An exposed β-strand edge poses a chemical problem for a binder. Its backbone offers hydrogen bonds, but water already satisfies them, so a partner has to replace those bonds and also suit the surrounding side chains. On this acyl-CoA thioesterase from Actinomycetota, those side chains mix greasy and charged groups, with a partly polar helix alongside. The structures and binding outcomes described here are all computational predictions, and none comes from an assay.

The target sequence: MDGYRLVRAQEVEFRDLDGLGHVNNAVYLNYLENAKVEYFREVVGAGSLETLGIVADVKIAFRSPAFFGEILAIGIRVGEVGTKSLRFDFEVRGPDERLIAEGSSVHVAFDYETREPVAVPGEWRRRIEAYEAESLATT

The starting design, a 71-residue minibinder: GPLLPPDEPDLDGDGIAIVLAEEDGELWLVVHLRVNGRPRYIYVEVDPDDYETEYDQMLEYAERMFERYAR

Co-folded model of the target and the binder:
């Protein structure tokens, strides 16, 4: 999957379907949450949804449906590390490589005690930037 | 680009609001979700022929998110 170092395989389950036999569009947002957690765990080493900060927004376009039994490829990366935020980019593709969904999501680093945005920790920035730079260097 | 929601909907605290917006010929559902004072925004590019289905699915998602984080 071009441009994405981390790709999560997701099998479409029967419970994921709407009444037309397509994956319910809201279910993709759940798949993406799991992919973000996996990215953060693999790249930063931090463990939980609590460590991701808060989602400021999600932009998503649904381009084609997915069906029961398909194994989807979910590519996820960080496209930008801001002072207090991370922008994830993502694509979802079917086994035939058709584009199912694409978009971005912004997360703001957050101190839950003070209820304030905080700077992205330097260690997170270093690891994320190294991870994404290695992808560019190997091509 | 998409029509940004620079003006928050009139949520008097926690809740869900969904607004249909048009920007540069593209149609967007803008989902505002506030739980425990934390705002979230979901921008969904929609097909004019399918937007009611996407509205219902996004509302269902927002309600599930509300229940998850309100606990």
């Amino acid at each position: 999957m071009d441009g994405y170092r981390l790709v999560r395989a997701q099998e479409v389950e029967f419970r994921d379907l709407d009444g037309l036999g397509h994956v319910n569009n809201a279910v993709y947002l759940n798949y993406l949450e799991n992919a973000k957690v996996e990215y953060f765990r693999e790249v930063v080493g931090a463990g939980s949804l609590e460590t991701l900060g808060i989602v400021a927004d999600v932009k998503i376009a649904f381009r084609s449906p997915a069906f029961f039994g398909e194994i989807l490829a979910i590519g996820i990366r960080v496209g930008e590390v801001g002072t207090k935020s991370l922008r994830f980019d993502f694509e979802v593709r079917g086994p035939d490589e058709r584009l199912i969904a694409e978009g971005s999501s912004v997360h703001v680093a957050f101190d839950y005690e003070t209820r304030e945005p905080v700077a992205v920790p330097g260690e997170w920035r270093r690891r994320i930037e190294a991870y994404e730079a290695e992808s560019l260097a190997t091509t | 680009g998409p029509l940004l929601p620079p003006d928050e909907p009139d949520l008097d605290g926690d809740g869900i609001a969904i607004v249909l917006a048009e920007e540069d010929g593209e149609l967007w559902l803008v989902v505002h979700l506030r739980v425990n004072g934390r705002p979230r925004y979901i921008y969904v590019e929609v097909d004019p022929d399918d937007y009611e289905t996407e509205y219902d699915q996004m509302l269902e998602y927002a309600e599930r998110m509300f229940e998850r984080y309100a606990r």

The binder's third strand pairs with the target's edge through backbone hydrogen bonds to A56, V58 and I60. Its helix lies against target N25, A26, L29 and E33. Each variant makes one swap in the incumbent, the best design so far, and is compared with it.

## Variant 1: R38F

What happens when an aromatic ring replaces arginine early in the binder's pairing strand?

Result: R38F is predicted to strengthen binding, and the variant becomes the incumbent. The arginine rests against target Y112, whereas the phenylalanine meets I54, F110 and R115. A nonpolar ring plausibly suits the first two and avoids bringing a positive charge near the third.

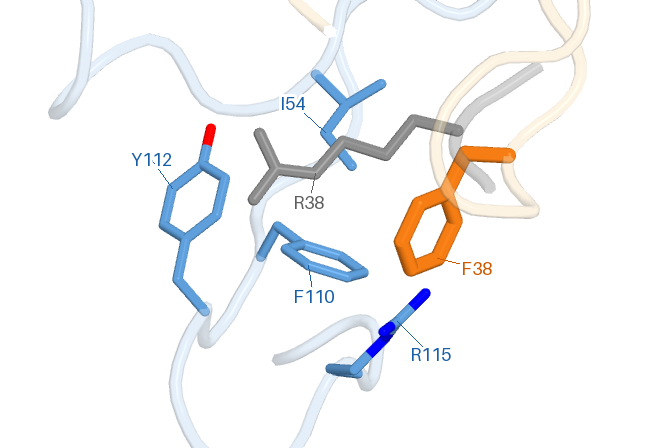
R38F with target I54, F110, Y112 and R115; in close-ups, the old side chain is gray, the new one orange and the target's residues blue. The close-ups each come from a single predicted structure, whose polar contacts are dashed; the text goes by what most predictions agree on, which may be fewer bonds.

## Variant 2: I42L

Does it matter where the side chain branches at binder position 42, mid-strand?

Result: With I42L, predicted binding is essentially unchanged, so isoleucine stays. It only grazes target L29 and V58, while leucine sits more firmly against both. Leucine's lower preference for strands may offset that closer fit.

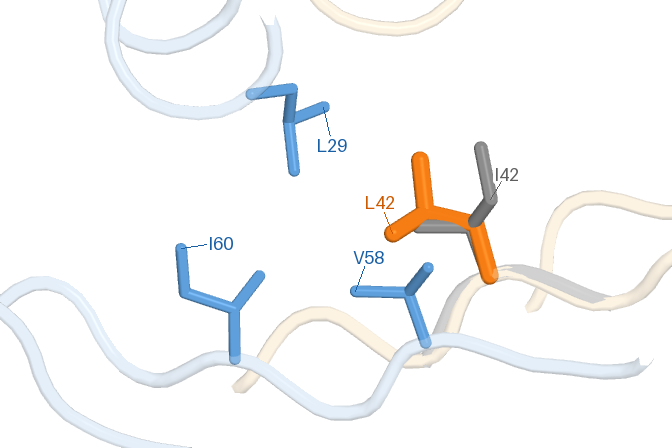
I42L beside target L29, V58 and I60.

## Variant 3: M58R

Can arginine stand in for methionine in the binder's helix?

Result: M58R is expected to reduce affinity sharply and is discarded. Methionine nestles against target N25, A26 and L29; with arginine, no reliable bound arrangement emerges. Burying a charge on this largely nonpolar patch is a likely cause, though there are no dependable new contacts to inspect.

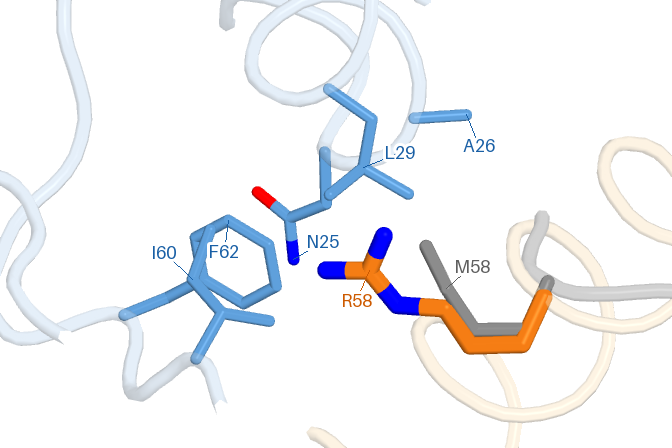
M58R, laid onto the earlier design's pose, with target N25, A26, L29, I60 and F62.

## Variant 4: V44I

How does the binder's strand take an extra carbon at position 44?

Result: V44I makes the modelled interface deteriorate, and valine remains. Valine touches target I60 and F62, but isoleucine keeps only F62. Binder I42 gains contact with target L29 and binder E54 hydrogen-bonds to target N25, without making up the difference. The space may be too tight for the larger side chain.

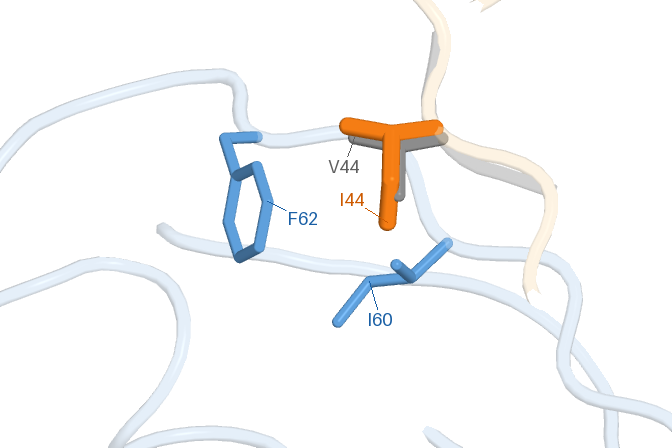
V44I next to target I60 and F62.

## Variant 5: E45D

What if the acid at binder position 45, further along the strand, gets shorter?

Result: The predicted effect of E45D is negative, so glutamate is retained. Both residues form a backbone hydrogen bond with target I60, touch A61 and make a salt bridge to R63. The contacts therefore do not explain the loss, although aspartate's shorter reach and poorer fit to strands could contribute.

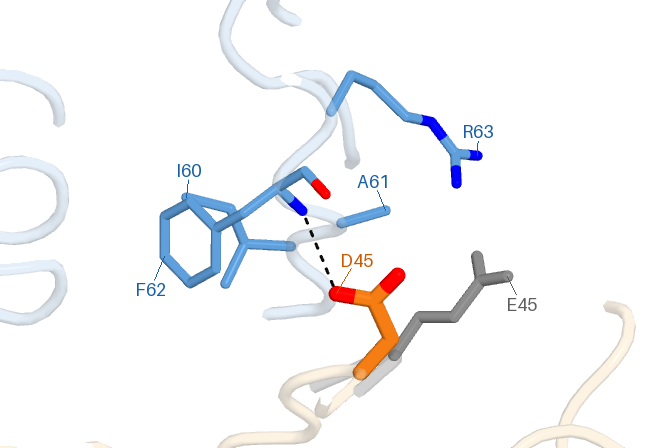
E45D with target I60, A61, F62 and R63.

## Variant 6: L3E

What does a negative charge do in the binder's N-terminal loop?

Result: L3E leaves predicted binding about where it was, and the incumbent stands. Leucine leans on target D57, while glutamate finds no lasting partner. Elsewhere, binder I42 picks up target L29 and binder E54 bonds to target N25. The loop contact appears dispensable.

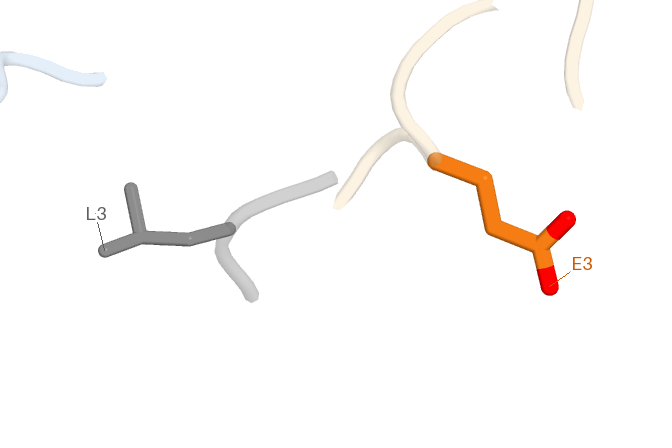
L3E, with the old binder laid onto the new pose and no target residue close enough to draw.

## Variant 7: Y43H

How does a smaller, more polar ring fare in the middle of the binder's strand?

Result: Y43H is expected to enhance affinity greatly, and it joins R38F in the new incumbent. Tyrosine lies against target D57 and K59. Histidine keeps the K59 contact and the backbone bonds to V58 and I60, and it forms a hydrogen bond to D57. Giving that carboxylate a well-placed partner probably matters.

The neighbours adjust too: binder R40 takes over contact with target I54 from binder F38, and binder I42 settles against target V58.

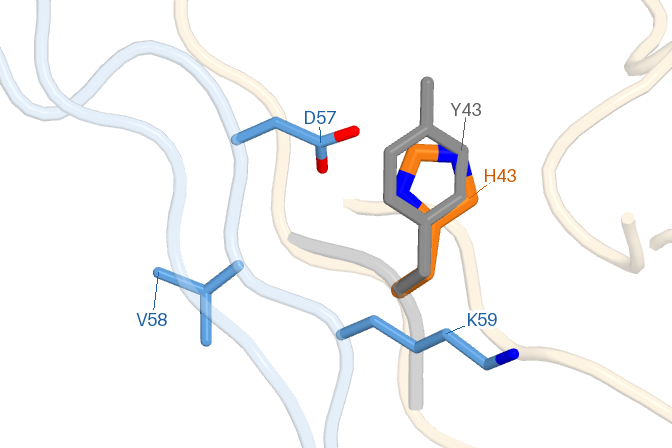
Y43H alongside target D57, V58 and K59.

## Variant 8: V44F

Is there room for an aromatic ring at strand position 44 of the binder?

Result: V44F is predicted to weaken binding and is set aside. Phenylalanine keeps valine's contacts with target I60 and F62 and adds N25, while target I54 passes from binder R40 back to F38. Touching more residues does not guarantee a better fit. Together with V44I, this suggests a space sized for valine.

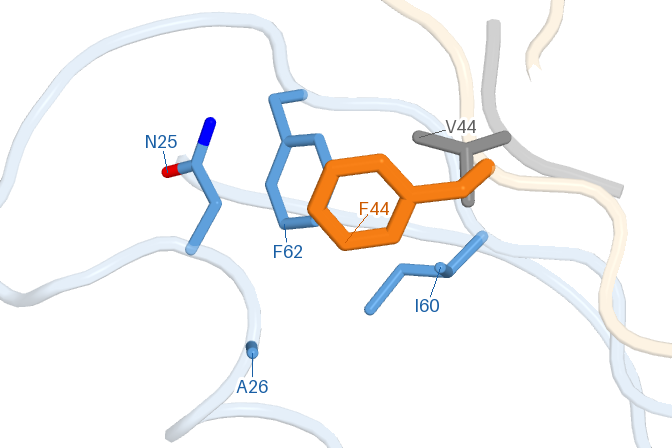
V44F among target N25, A26, I60 and F62.

## Variant 9: M58L

Can another hydrophobic residue do methionine's job in the binder's helix?

Result: With M58L, the modelled interface deteriorates badly, so methionine stays. Methionine covers target N25, A26 and L29, but leucine only brushes L29. Binder Q57 loses its hydrogen bonds to target D18 and the N25 backbone, and binder I42 leaves target V58.

New contacts from binder F38, Y61 and R68, to target I54, E33 and L49 respectively, do not compensate. Since both arginine and leucine fare so poorly, the position seems to need a side chain that is at once uncharged, long and flexible.

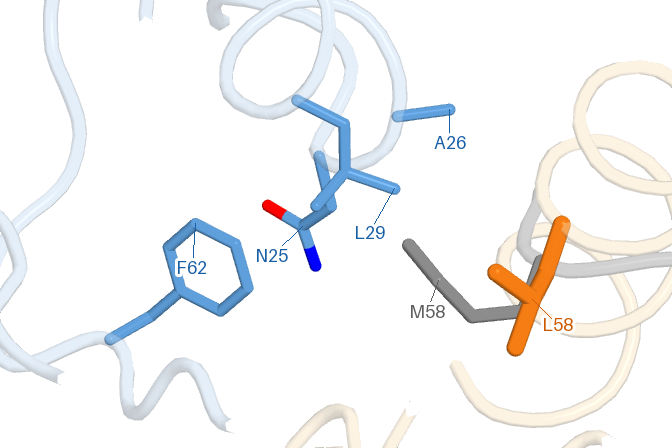
M58L with target N25, A26, L29 and F62.

## Variant 10: R64P

What follows from placing proline in the binder's helix?

Result: Predicted binding is greatly reduced by R64P, which is not kept. Arginine only skims target A26 and N30, proline makes no persistent contact, and binder F38 regains target I54. Such small changes hardly account for the drop. Proline lacks the backbone NH that a helix relies on, so it may distort the segment carrying binder M58 and Y61.

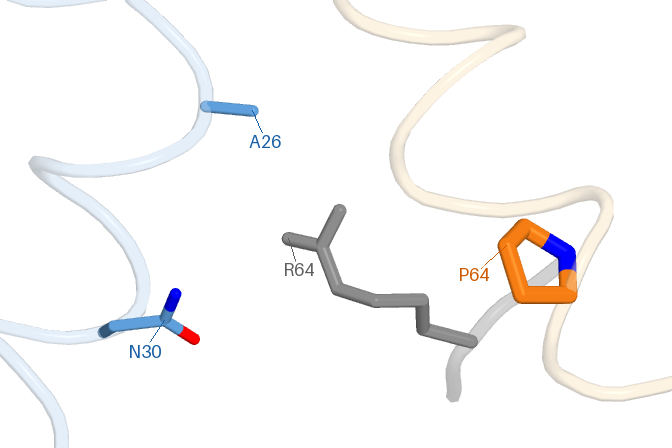
R64P near target A26 and N30.

## Variant 11: R40M

Does strand position 40 of the binder need its charge?

Result: R40M is expected to reduce affinity, and arginine is retained. Arginine lies against target I54, whereas methionine touches V55 instead; binder Y61 also gains a hydrogen bond to target E33. Arginine may suit this spot by covering I54 with its carbon chain while its charged tip stays in water, but the swap cannot separate charge from shape.

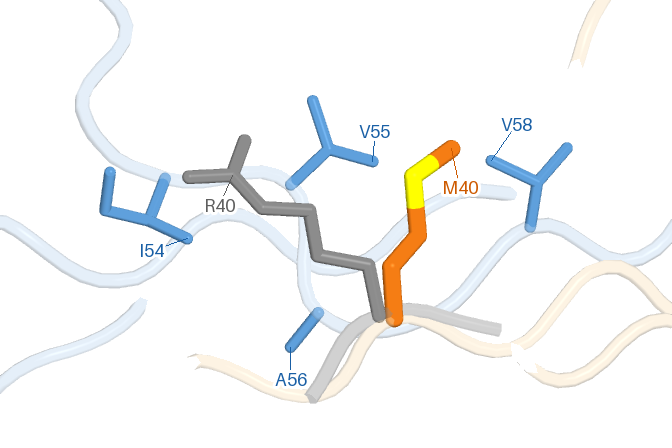
R40M beside target I54, V55, A56 and V58.

## Variant 12: F38A

What if the ring at strand position 38 of the binder is trimmed to a methyl group?

Result: F38A has a negative predicted effect, so phenylalanine stays. The ring rests on target F110, while alanine makes no stable contact, and binder R40 also loses target I54. Read alongside R38F, this suggests that the ring itself contributes, beyond simply removing arginine's charge.

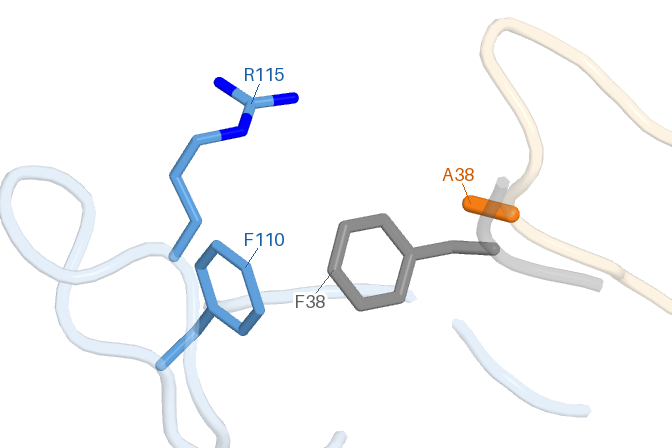
F38A with target F110 and R115.

## Variant 13: P2G

Does loosening the binder's N-terminal loop make a difference?

Result: P2G has little effect on predicted binding, and proline remains. Although it touches target K59 in the starting design, it has no consistent partner in the incumbent, and neither does glycine. As with L3E, this end of the binder seems to matter little.

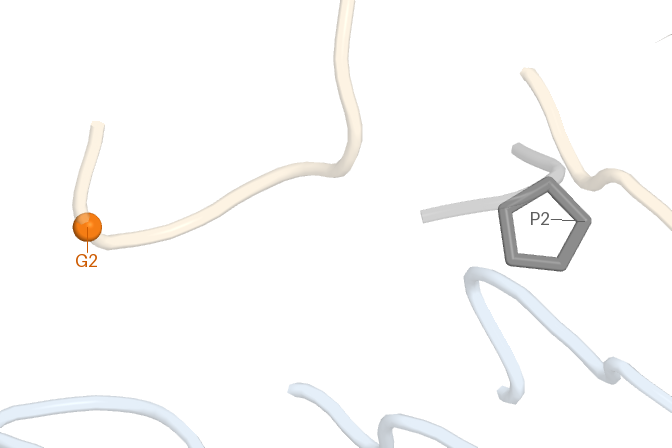
P2G, with the old binder laid onto the new pose and no target residue near enough to show.

## Variant 14: I42V

How does a smaller branched side chain do at strand position 42 of the binder?

Result: I42V is predicted to weaken binding, leaving the incumbent in place. Both residues touch target V58, so the contacts offer no clear explanation. Because leucine is tolerated and valine is not, the position may depend on nonpolar volume more than on branching.

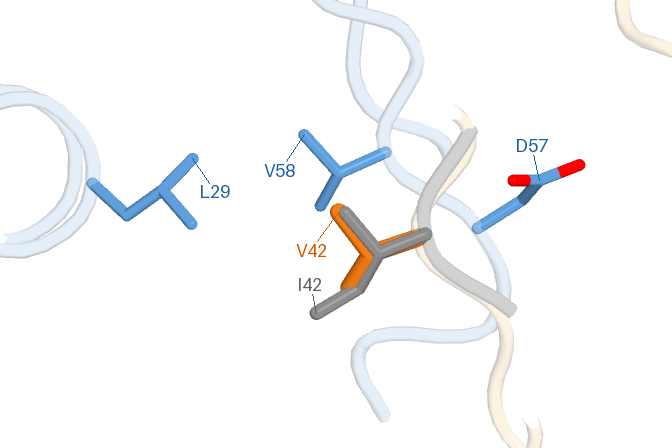
I42V near target L29, D57 and V58.

## Variant 15: E60L

What happens when leucine replaces a glutamate on the binder's helix?

Result: Predicted binding is reduced with E60L, and the swap is dropped. Glutamate makes glancing contact with target N24, leucine has no regular partner, and binder F38 returns to target I54. These shifts explain little; one possibility is that leucine leaves a greasy group exposed where a charge was comfortable.

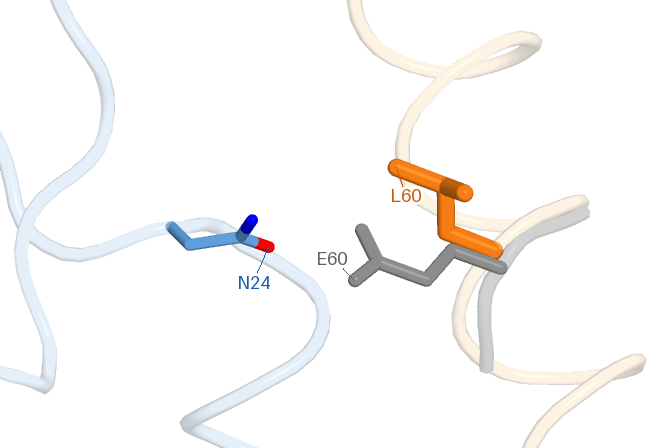
E60L next to target N24.

## Variant 16: E54N

How does a shorter, neutral amide compare with glutamate early in the binder's helix?

Result: With E54N, the modelled interface improves, and this variant becomes the incumbent. Both residues hydrogen-bond to target N25, but binder M58 now also reaches target F62. Asparagine may keep the bond with less cost for partly burying it, letting the helix settle closer.

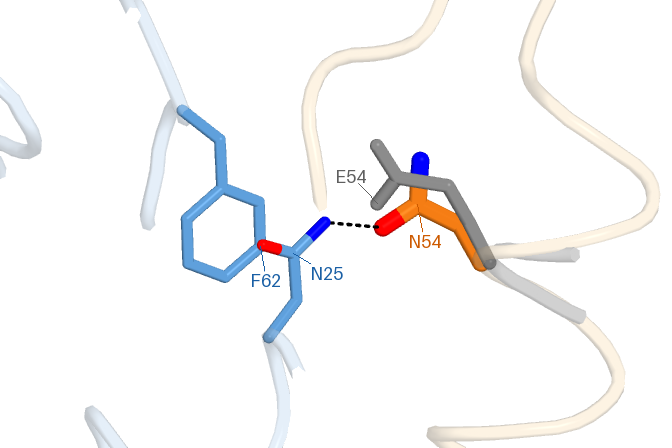
E54N with target N25 and F62.

## What this target wants

The best design overall carries R38F, Y43H and E54N. Its interface is modelled with confidence, and it is predicted to bind far more strongly than the starting design.

Its sequence: GPLLPPDEPDLDGDGIAIVLAEEDGELWLVVHLRVNGFPRYIHVEVDPDDYETNYDQMLEYAERMFERYAR

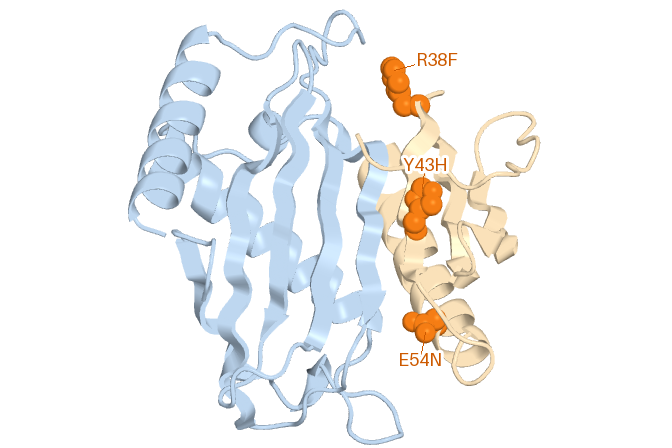
The whole final complex, with the target pale blue, the binder pale orange and the side chains that differ from the start as orange spheres.

The predictions favor a binder strand whose Y41, H43 and E45 pair with the backbone of target A56, V58 and I60. Along that strand, they favor phenylalanine at 38 against target F110, arginine at 40 over target I54, and histidine at 43 bonding to target D57. Binder position 42 suits isoleucine or leucine near target L29, position 44 suits compact valine against target F62, and position 45 suits glutamate facing target R63.

On the binder's helix, the predictions favor methionine at 58, spanning target N25, A26, L29 and F62, and asparagine at 54, bonding to target N25. Binder Q57, Y61 and R68 also contact the target, at residues including D18, L29 and E33 respectively, but no swap tests them.

In the binder, the models argue most strongly against arginine or leucine at 58 and proline at helix position 64. They also disfavor extra bulk at 44, shorter side chains at 38, 42 or 45, methionine at 40 and leucine at 60. Throughout, a side chain's reach and shape appear to count as much as its chemical class.